Biochemist: The target is bacteriohemerythrin from Gammaproteobacteria: MSLMQWADDRYGTSVDLCDNQHKELFDRVNALNDAVINRDRSDIGNRLDNLVDFVLKHFETEERLMEERGYSGLDHHRQEHDLLVRTCTEIQDKFHAGEMDVEEATMTYIKNWLDHHIPVIDKLYGPTLSN

The starting minibinder is: SIFDKLIEAAILFFLMLQIHEAYKRGRGGDSEKTKKLFKFLLRQMREIMEEFDEEEEDEDDEEDRAMREDIRYQFMFNYAMVLQYMRKQ

Modelled complex:
Amino acid sequence: MSLMQWADDRYGTSVDLCDNQHKELFDRVNALNDAVINRDRSDIGNRLDNLVDFVLKHFETEERLMEERGYSGLDHHRQEHDLLVRTCTEIQDKFHAGEMDVEEATMTYIKNWLDHHIPVIDKLYGPTLSN
Amino acid sequence: SIFDKLIEAAILFFLMLQIHEAYKRGRGGDSEKTKKLFKFLLRQMREIMEEFDEEEEDEDDEEDRAMREDIRYQFMFNYAMVLQYMRKQ
């Protein structure tokens, strides 16, 4: 069973572009989790890099849409994004430096962040961005 | 900023977990050193959350309220994980 399982009623934001990117994000989180389960450090590094790259792309897309549509919560939403991006890039840097591993607890943190951010924070932009 | 401290706490948690797992695999793990490290982390997390709770909230800004509630939830989740790892000692 995959770590992240998409469900429209739980994660849907009413914004198709964001929903599709959230599904792609889930795919990359699941791929990283598979590498963690297999304990393949080289594969973990590759999939961690792919995940971080997509997170940056996805957040840029969301924030651009929020800005274009005049979403009032953009500044607060950016703060949430900055928290995850800085945490993940620090993990990424320490991992490649050999100072840190990516293990089950790391994947639990990422899952928990997404499981609350998407349905709680992202859904707030739905009314503004869905048109 | 408080967000910097939240990031430091998350990174510290992951590093302390890896130290614990390494000691466990080494069979001669230092249980007392690990407990001291987790107690230190718990104190740091409590101080950070107290500082966060002291910040003024904009009650008329739904997005601010939602963001702060989410951060508190995330923090409490991580705090519970630290407690769980301490119990396994």

Structural biologist: All structures and binding outcomes here are computed predictions, not measurements.

Biochemist: What are the binder mutations Q to N at position 18 and D to S at position 61 likely to do to binding?

Structural biologist: Likely nothing; predicted binding is about the same, so the starting design stays. In helix 1, N18 keeps the hydrogen bond to the backbone of target D101. Loop residue 61 loses its bond to target H76, while target E103 gains a salt bridge with binder R25 but also a like-charged neighbour, binder E21.

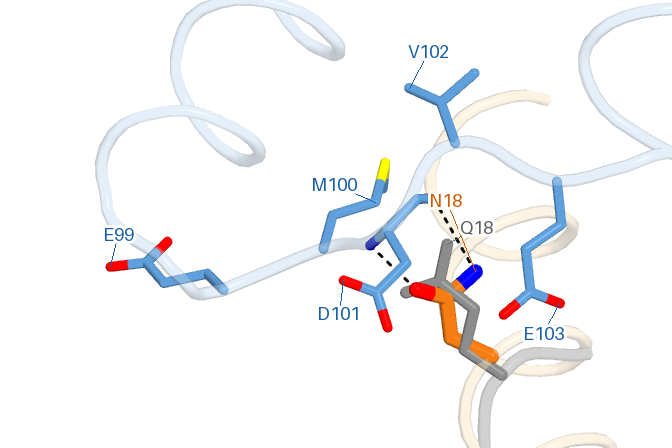
Q to N at position 18 near target D101 and E103, with the old side chain gray, the new orange and target residues blue. Here and below, any dashes link polar atoms that lie close in one sampled model; only those that persist from model to model count as bonds in the text.

Biochemist: Does Y to T at position 73 do anything to binding at all?

Structural biologist: Not really, it's predicted to be neutral and isn't kept. This helix 3 residue still touches target H116 but loses its hydrogen bond there, suggesting that bond is dispensable.

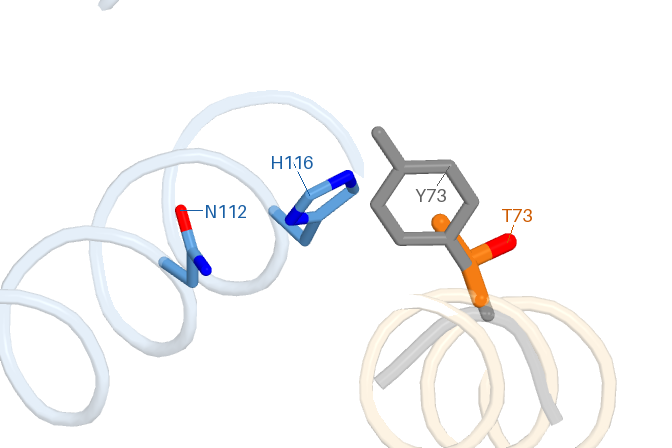
Y to T at position 73, beside target N112 and H116.

Biochemist: Would A to L at position 10 with L to V at position 15 be considered affinity-maturing?

Structural biologist: Yes, predicted affinity improves, and both carry forward. L10 offers target Y109 more hydrophobic surface than alanine, while V15 leaves target M100 and only grazes E99. Binder I11 also reaches target I91. Snugger packing may explain the gain, though neither mutation can be credited alone.

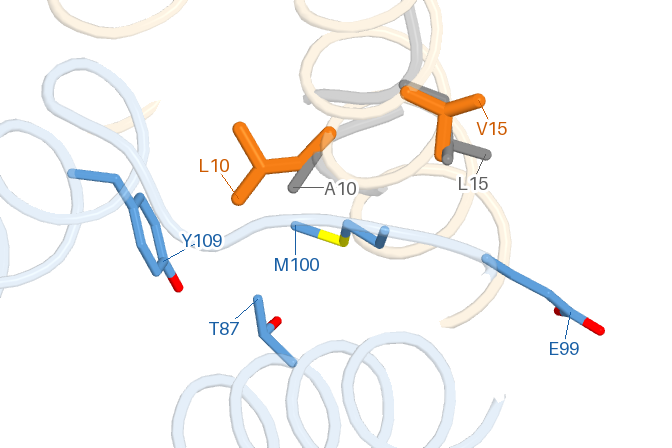
A to L at position 10 and L to V at position 15, with target E99, M100 and Y109.

Biochemist: Claim: R to K at position 25 with D to W at position 70 beats the best design so far. Agree or disagree?

Structural biologist: Disagree; predicted binding is far worse, with no reliable placement. Binder R25 has no lasting target contact, but D70 sits against target E80, H116 and I121, hydrogen bonding to H116. Tryptophan removes a charge repulsion with E80 yet may be too bulky there.

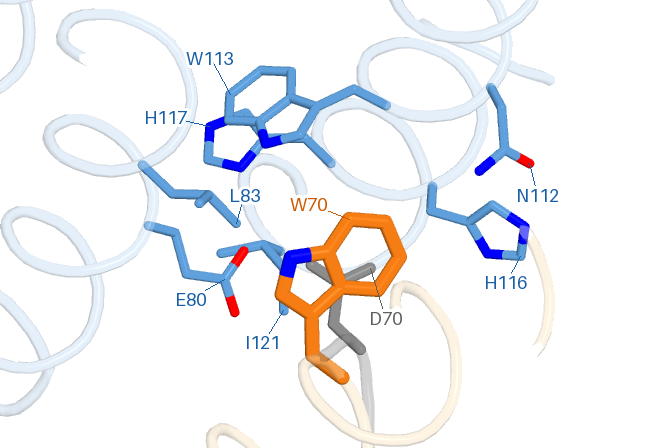
D to W at position 70, among target E80, H116 and I121.

Biochemist: What are Q to V at position 18 and D to Y at position 64 likely to do?

Structural biologist: They're expected to diminish binding greatly. Y64 still meets target H76, but valine cannot make glutamine's hydrogen bonds to the target backbone at E99 and D101. The binder shifts, breaking its D4 salt bridge to target R86 and its L10 contact with target Y109.

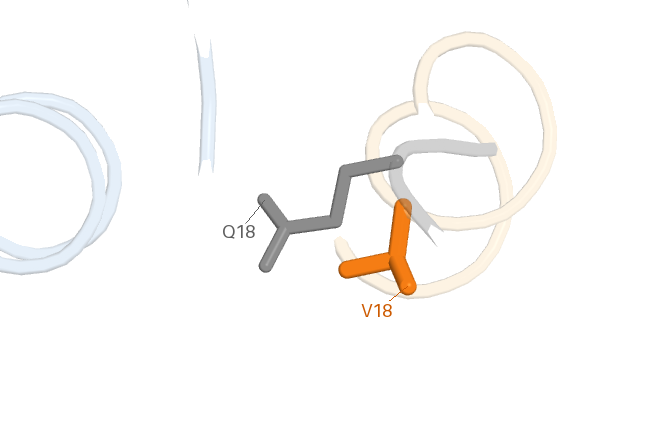
Q to V at position 18, with the old binder laid onto the new pose and no target residue close enough to draw.

Biochemist: Does F to S at position 14 affect binding at all?

Structural biologist: Yes, it's predicted to weaken it severely. Binder F14 nestles among target I91, M100, A105, T106 and Y109. Small, polar serine presumably leaves that largely hydrophobic pocket empty, and the candidate finds no convincing fit.

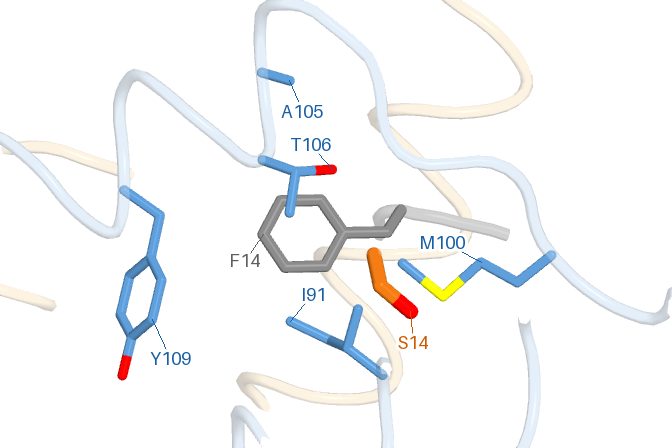
F to S at position 14, overlaid on the earlier pose among target I91, M100 and Y109.

Biochemist: Would Q to R at position 18 with F to P at position 77 mature affinity?

Structural biologist: No, predicted affinity erodes sharply, and the docking becomes uncertain. Binder F77 normally lies against target T108 and N112. Proline removes that ring and probably distorts helix 3, while arginine may not reproduce Q18's bonds to the target backbone.

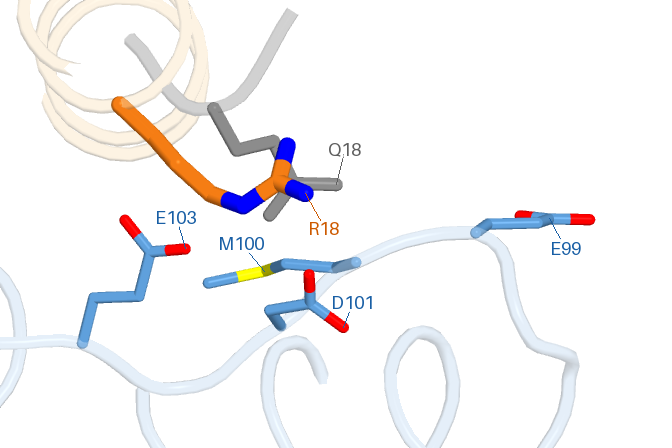
Q to R at position 18, overlaid on the earlier pose near target E99, M100 and D101.

Biochemist: Claim: I to L at position 7 makes a better binder. Agree or disagree?

Structural biologist: Disagree; it's expected to bind far worse. The side chain stays on target R86 but trades L83 for T87, and binder I11 and M67 lose target I91 and Q79, respectively. The two residues are equal in size, so branching seems to matter.

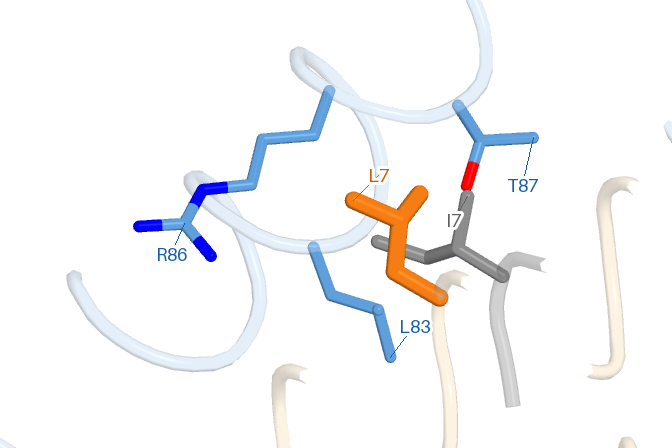
I to L at position 7, beside target L83, R86 and T87.

Biochemist: What's the likely effect of F to I at position 13 with E to D at position 63?

Structural biologist: Predicted binding is much weaker, with no dependable pose. Beforehand, binder F13 touches target A105, while E63 rests on target Y71 and G73 and hydrogen bonds to S72. Both replacements are shorter and may fall out of reach.

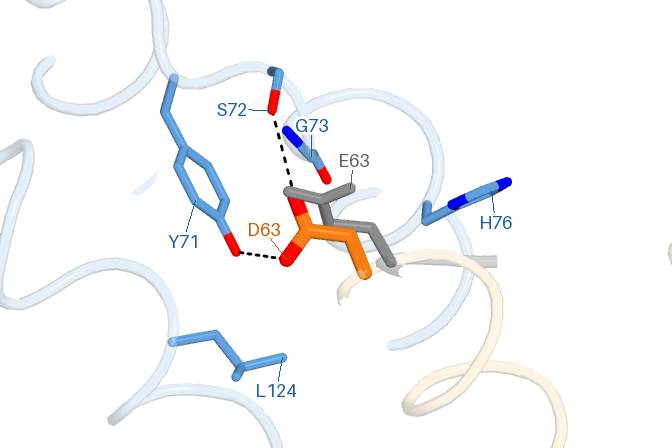
E to D at position 63, near target Y71, S72 and G73.

Biochemist: Do Q to A at position 74 and N to D at position 78 do anything to binding?

Structural biologist: Yes, modelled binding drops steeply, and the placement is unclear. Alanine cannot replace binder Q74's hydrogen bonds to target N112 and the W113 backbone. Binder N78 only brushes target Y109, but a charge beside that ring could also be costly.

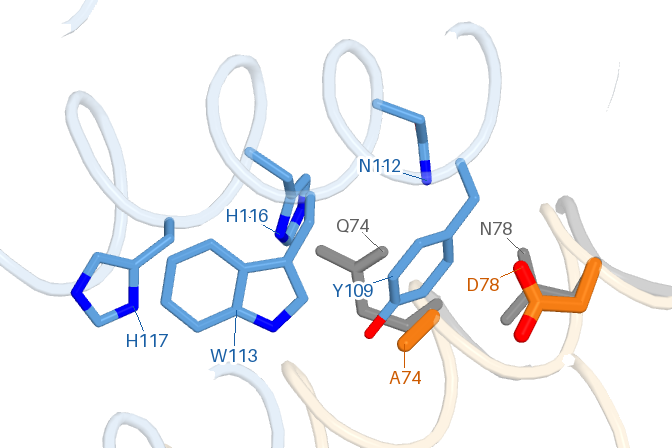
Q to A at position 74 and N to D at position 78, overlaid on the earlier pose near target Y109, N112 and W113.

Biochemist: Would F to Y at position 14 with I to D at position 71 count as affinity-maturing?

Structural biologist: No, computed affinity falls a long way, with no trustworthy arrangement. Tyrosine brings a hydroxyl into the hydrophobic pocket around binder F14, and aspartate puts a negative charge near target E80, which I71 only skims. Either could be responsible.

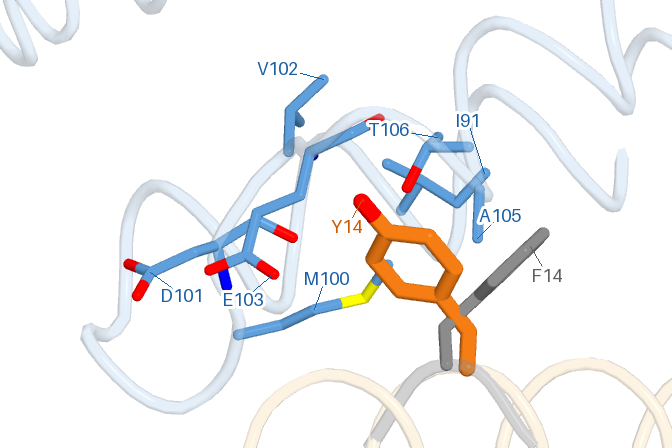
F to Y at position 14, overlaid on the earlier pose among target I91, M100, A105 and T106.

Biochemist: Claim: Q to L at position 18 with F to S at position 77 improves binding. Agree or disagree?

Structural biologist: Disagree; predicted binding is much poorer, and the binder has no settled position. Leucine's side chain cannot hydrogen bond to the target backbone, and serine probably covers little of target T108 and N112 compared with phenylalanine.

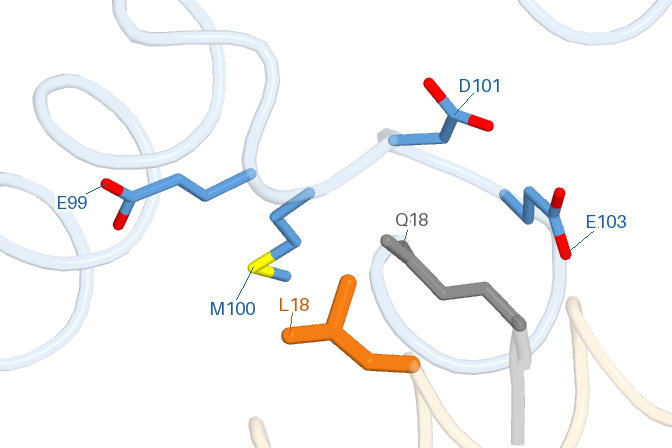
Q to L at position 18, overlaid on the earlier pose near target E99, M100 and D101.

Biochemist: What are F to A at position 13 and Y to Q at position 73 likely to do?

Structural biologist: They're predicted to diminish binding sharply, leaving the pose in doubt. The mutations remove the rings that meet target A105 and H116, along with the hydroxyl available to bond with target N112. Threonine is tolerated at 73 in the starting design, which hints that losing binder F13 matters, without isolating it.

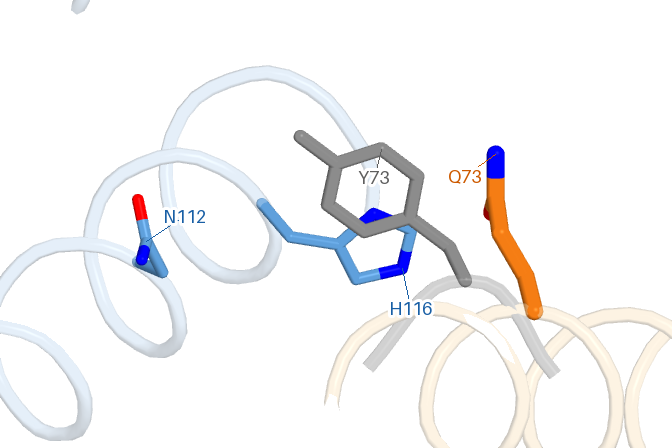
Y to Q at position 73, beside target N112 and H116.

Biochemist: Does L to R at position 17 do anything to binding?

Structural biologist: Yes, it's predicted to strengthen it, giving a new best design so far. Leucine hardly reaches target A105, whereas the longer arginine lies against it, and its charge may suit nearby target E103. Binder Q74 also trades a hydrogen bond to target N112 for one to W113, and binder M81 loses target A105.

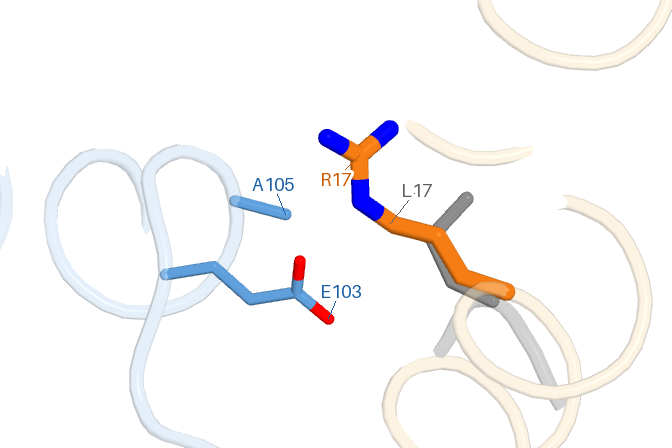
L to R at position 17, beside target E103 and A105.

Biochemist: Would T to M at position 34 with E to I at position 63 be affinity-maturing?

Structural biologist: Yes, predicted affinity rises, and both are kept. I63 gives up the hydrogen bond to target S72 but rests against Y71, G73 and H76, while binder Q74 loses its bond to target W113. Position 34, in helix 2, has no stable target contact either way. Nonpolar packing at 63 is a plausible cause, though the pair isn't separated.

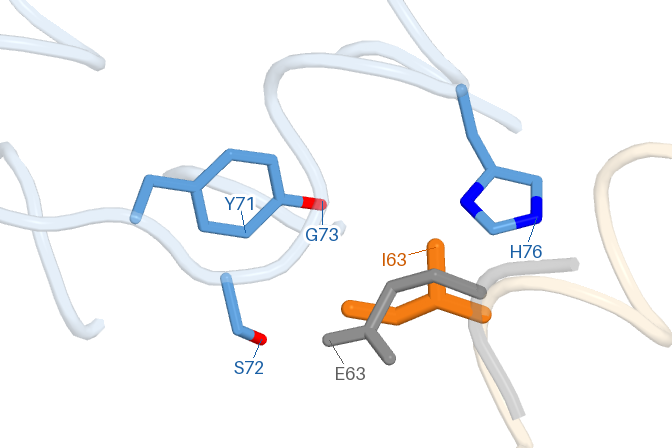
E to I at position 63, among target Y71, S72, G73 and H76.

Biochemist: Claim: I to Y at position 11 beats the best design so far. Agree or disagree?

Structural biologist: Disagree; it's modelled as binding far worse. Tyrosine keeps target E90 and K94 but exchanges I91 for M100. The long, flat ring probably fits against this target helix less well than compact isoleucine.

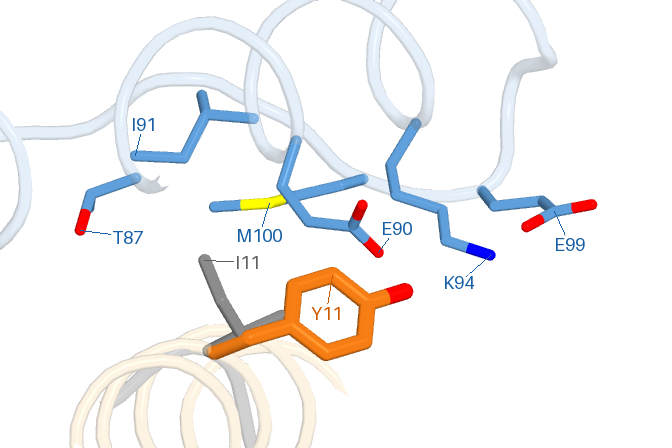
I to Y at position 11, near target E90, I91, K94 and M100.

Biochemist: What's the likely effect of Q to L at position 18 with Y to E at position 23?

Structural biologist: A large loss of predicted binding, with no credible docking. Leucine again forfeits the hydrogen bond to target D101's backbone. Binder Y23 has no persistent target partner, so contacts don't explain any part it plays.

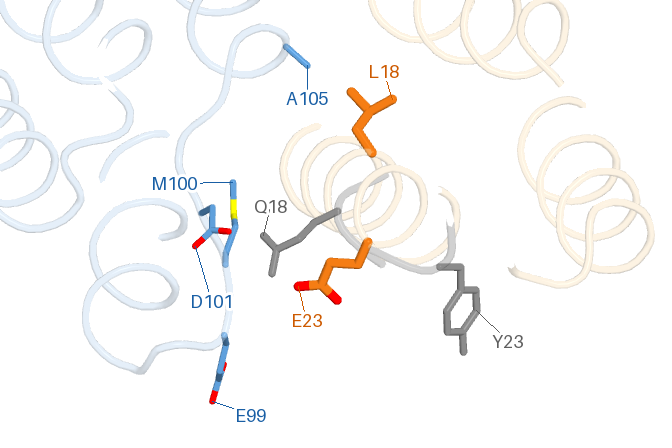
Q to L at position 18 and Y to E at position 23, overlaid on the earlier pose near target M100 and D101.

Biochemist: Which candidate is best overall?

Structural biologist: The one combining A to L at position 10, L to V at position 15, L to R at position 17, T to M at position 34 and E to I at position 63. It's predicted to bind far better than the start, with a confidently modelled interface.

Its sequence is: SIFDKLIEALILFFVMRQIHEAYKRGRGGDSEKMKKLFKFLLRQMREIMEEFDEEEEDEDDEIDRAMREDIRYQFMFNYAMVLQYMRKQ

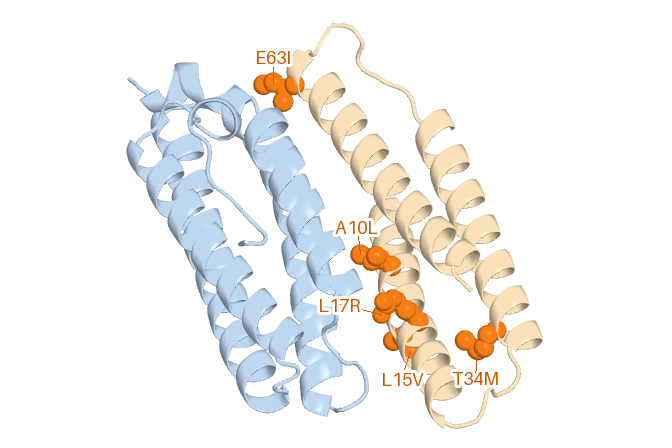
The whole final complex, with the target pale blue, the binder pale orange and side chains that differ from the start as orange spheres.

Biochemist: What does this target want from a binder?

Structural biologist: The predictions favor closely fitted hydrophobic side chains along binder helix 1: I7 against target L83, L10 on target Y109, I11 on target I91, and F14 in the pocket between target I91, M100 and Y109. Polar residues flank them. In the final model, binder D4 and R17 form salt bridges with target R86 and E103, and position 18 appears to need an amide for the target backbone at D101.

On helix 3, they favor keeping nonpolar I63 by target Y71, small polar D70 by target H116, Q74 by target W113 and aromatic F77 over target T108 and N112, though that evidence comes from paired mutations. They argue most directly against leucine at binder position 7, tyrosine at 11 and serine at 14, and more tentatively against losing the ring at 13, bulk at 70, negative charge at 71 or 78, and proline within helix 3.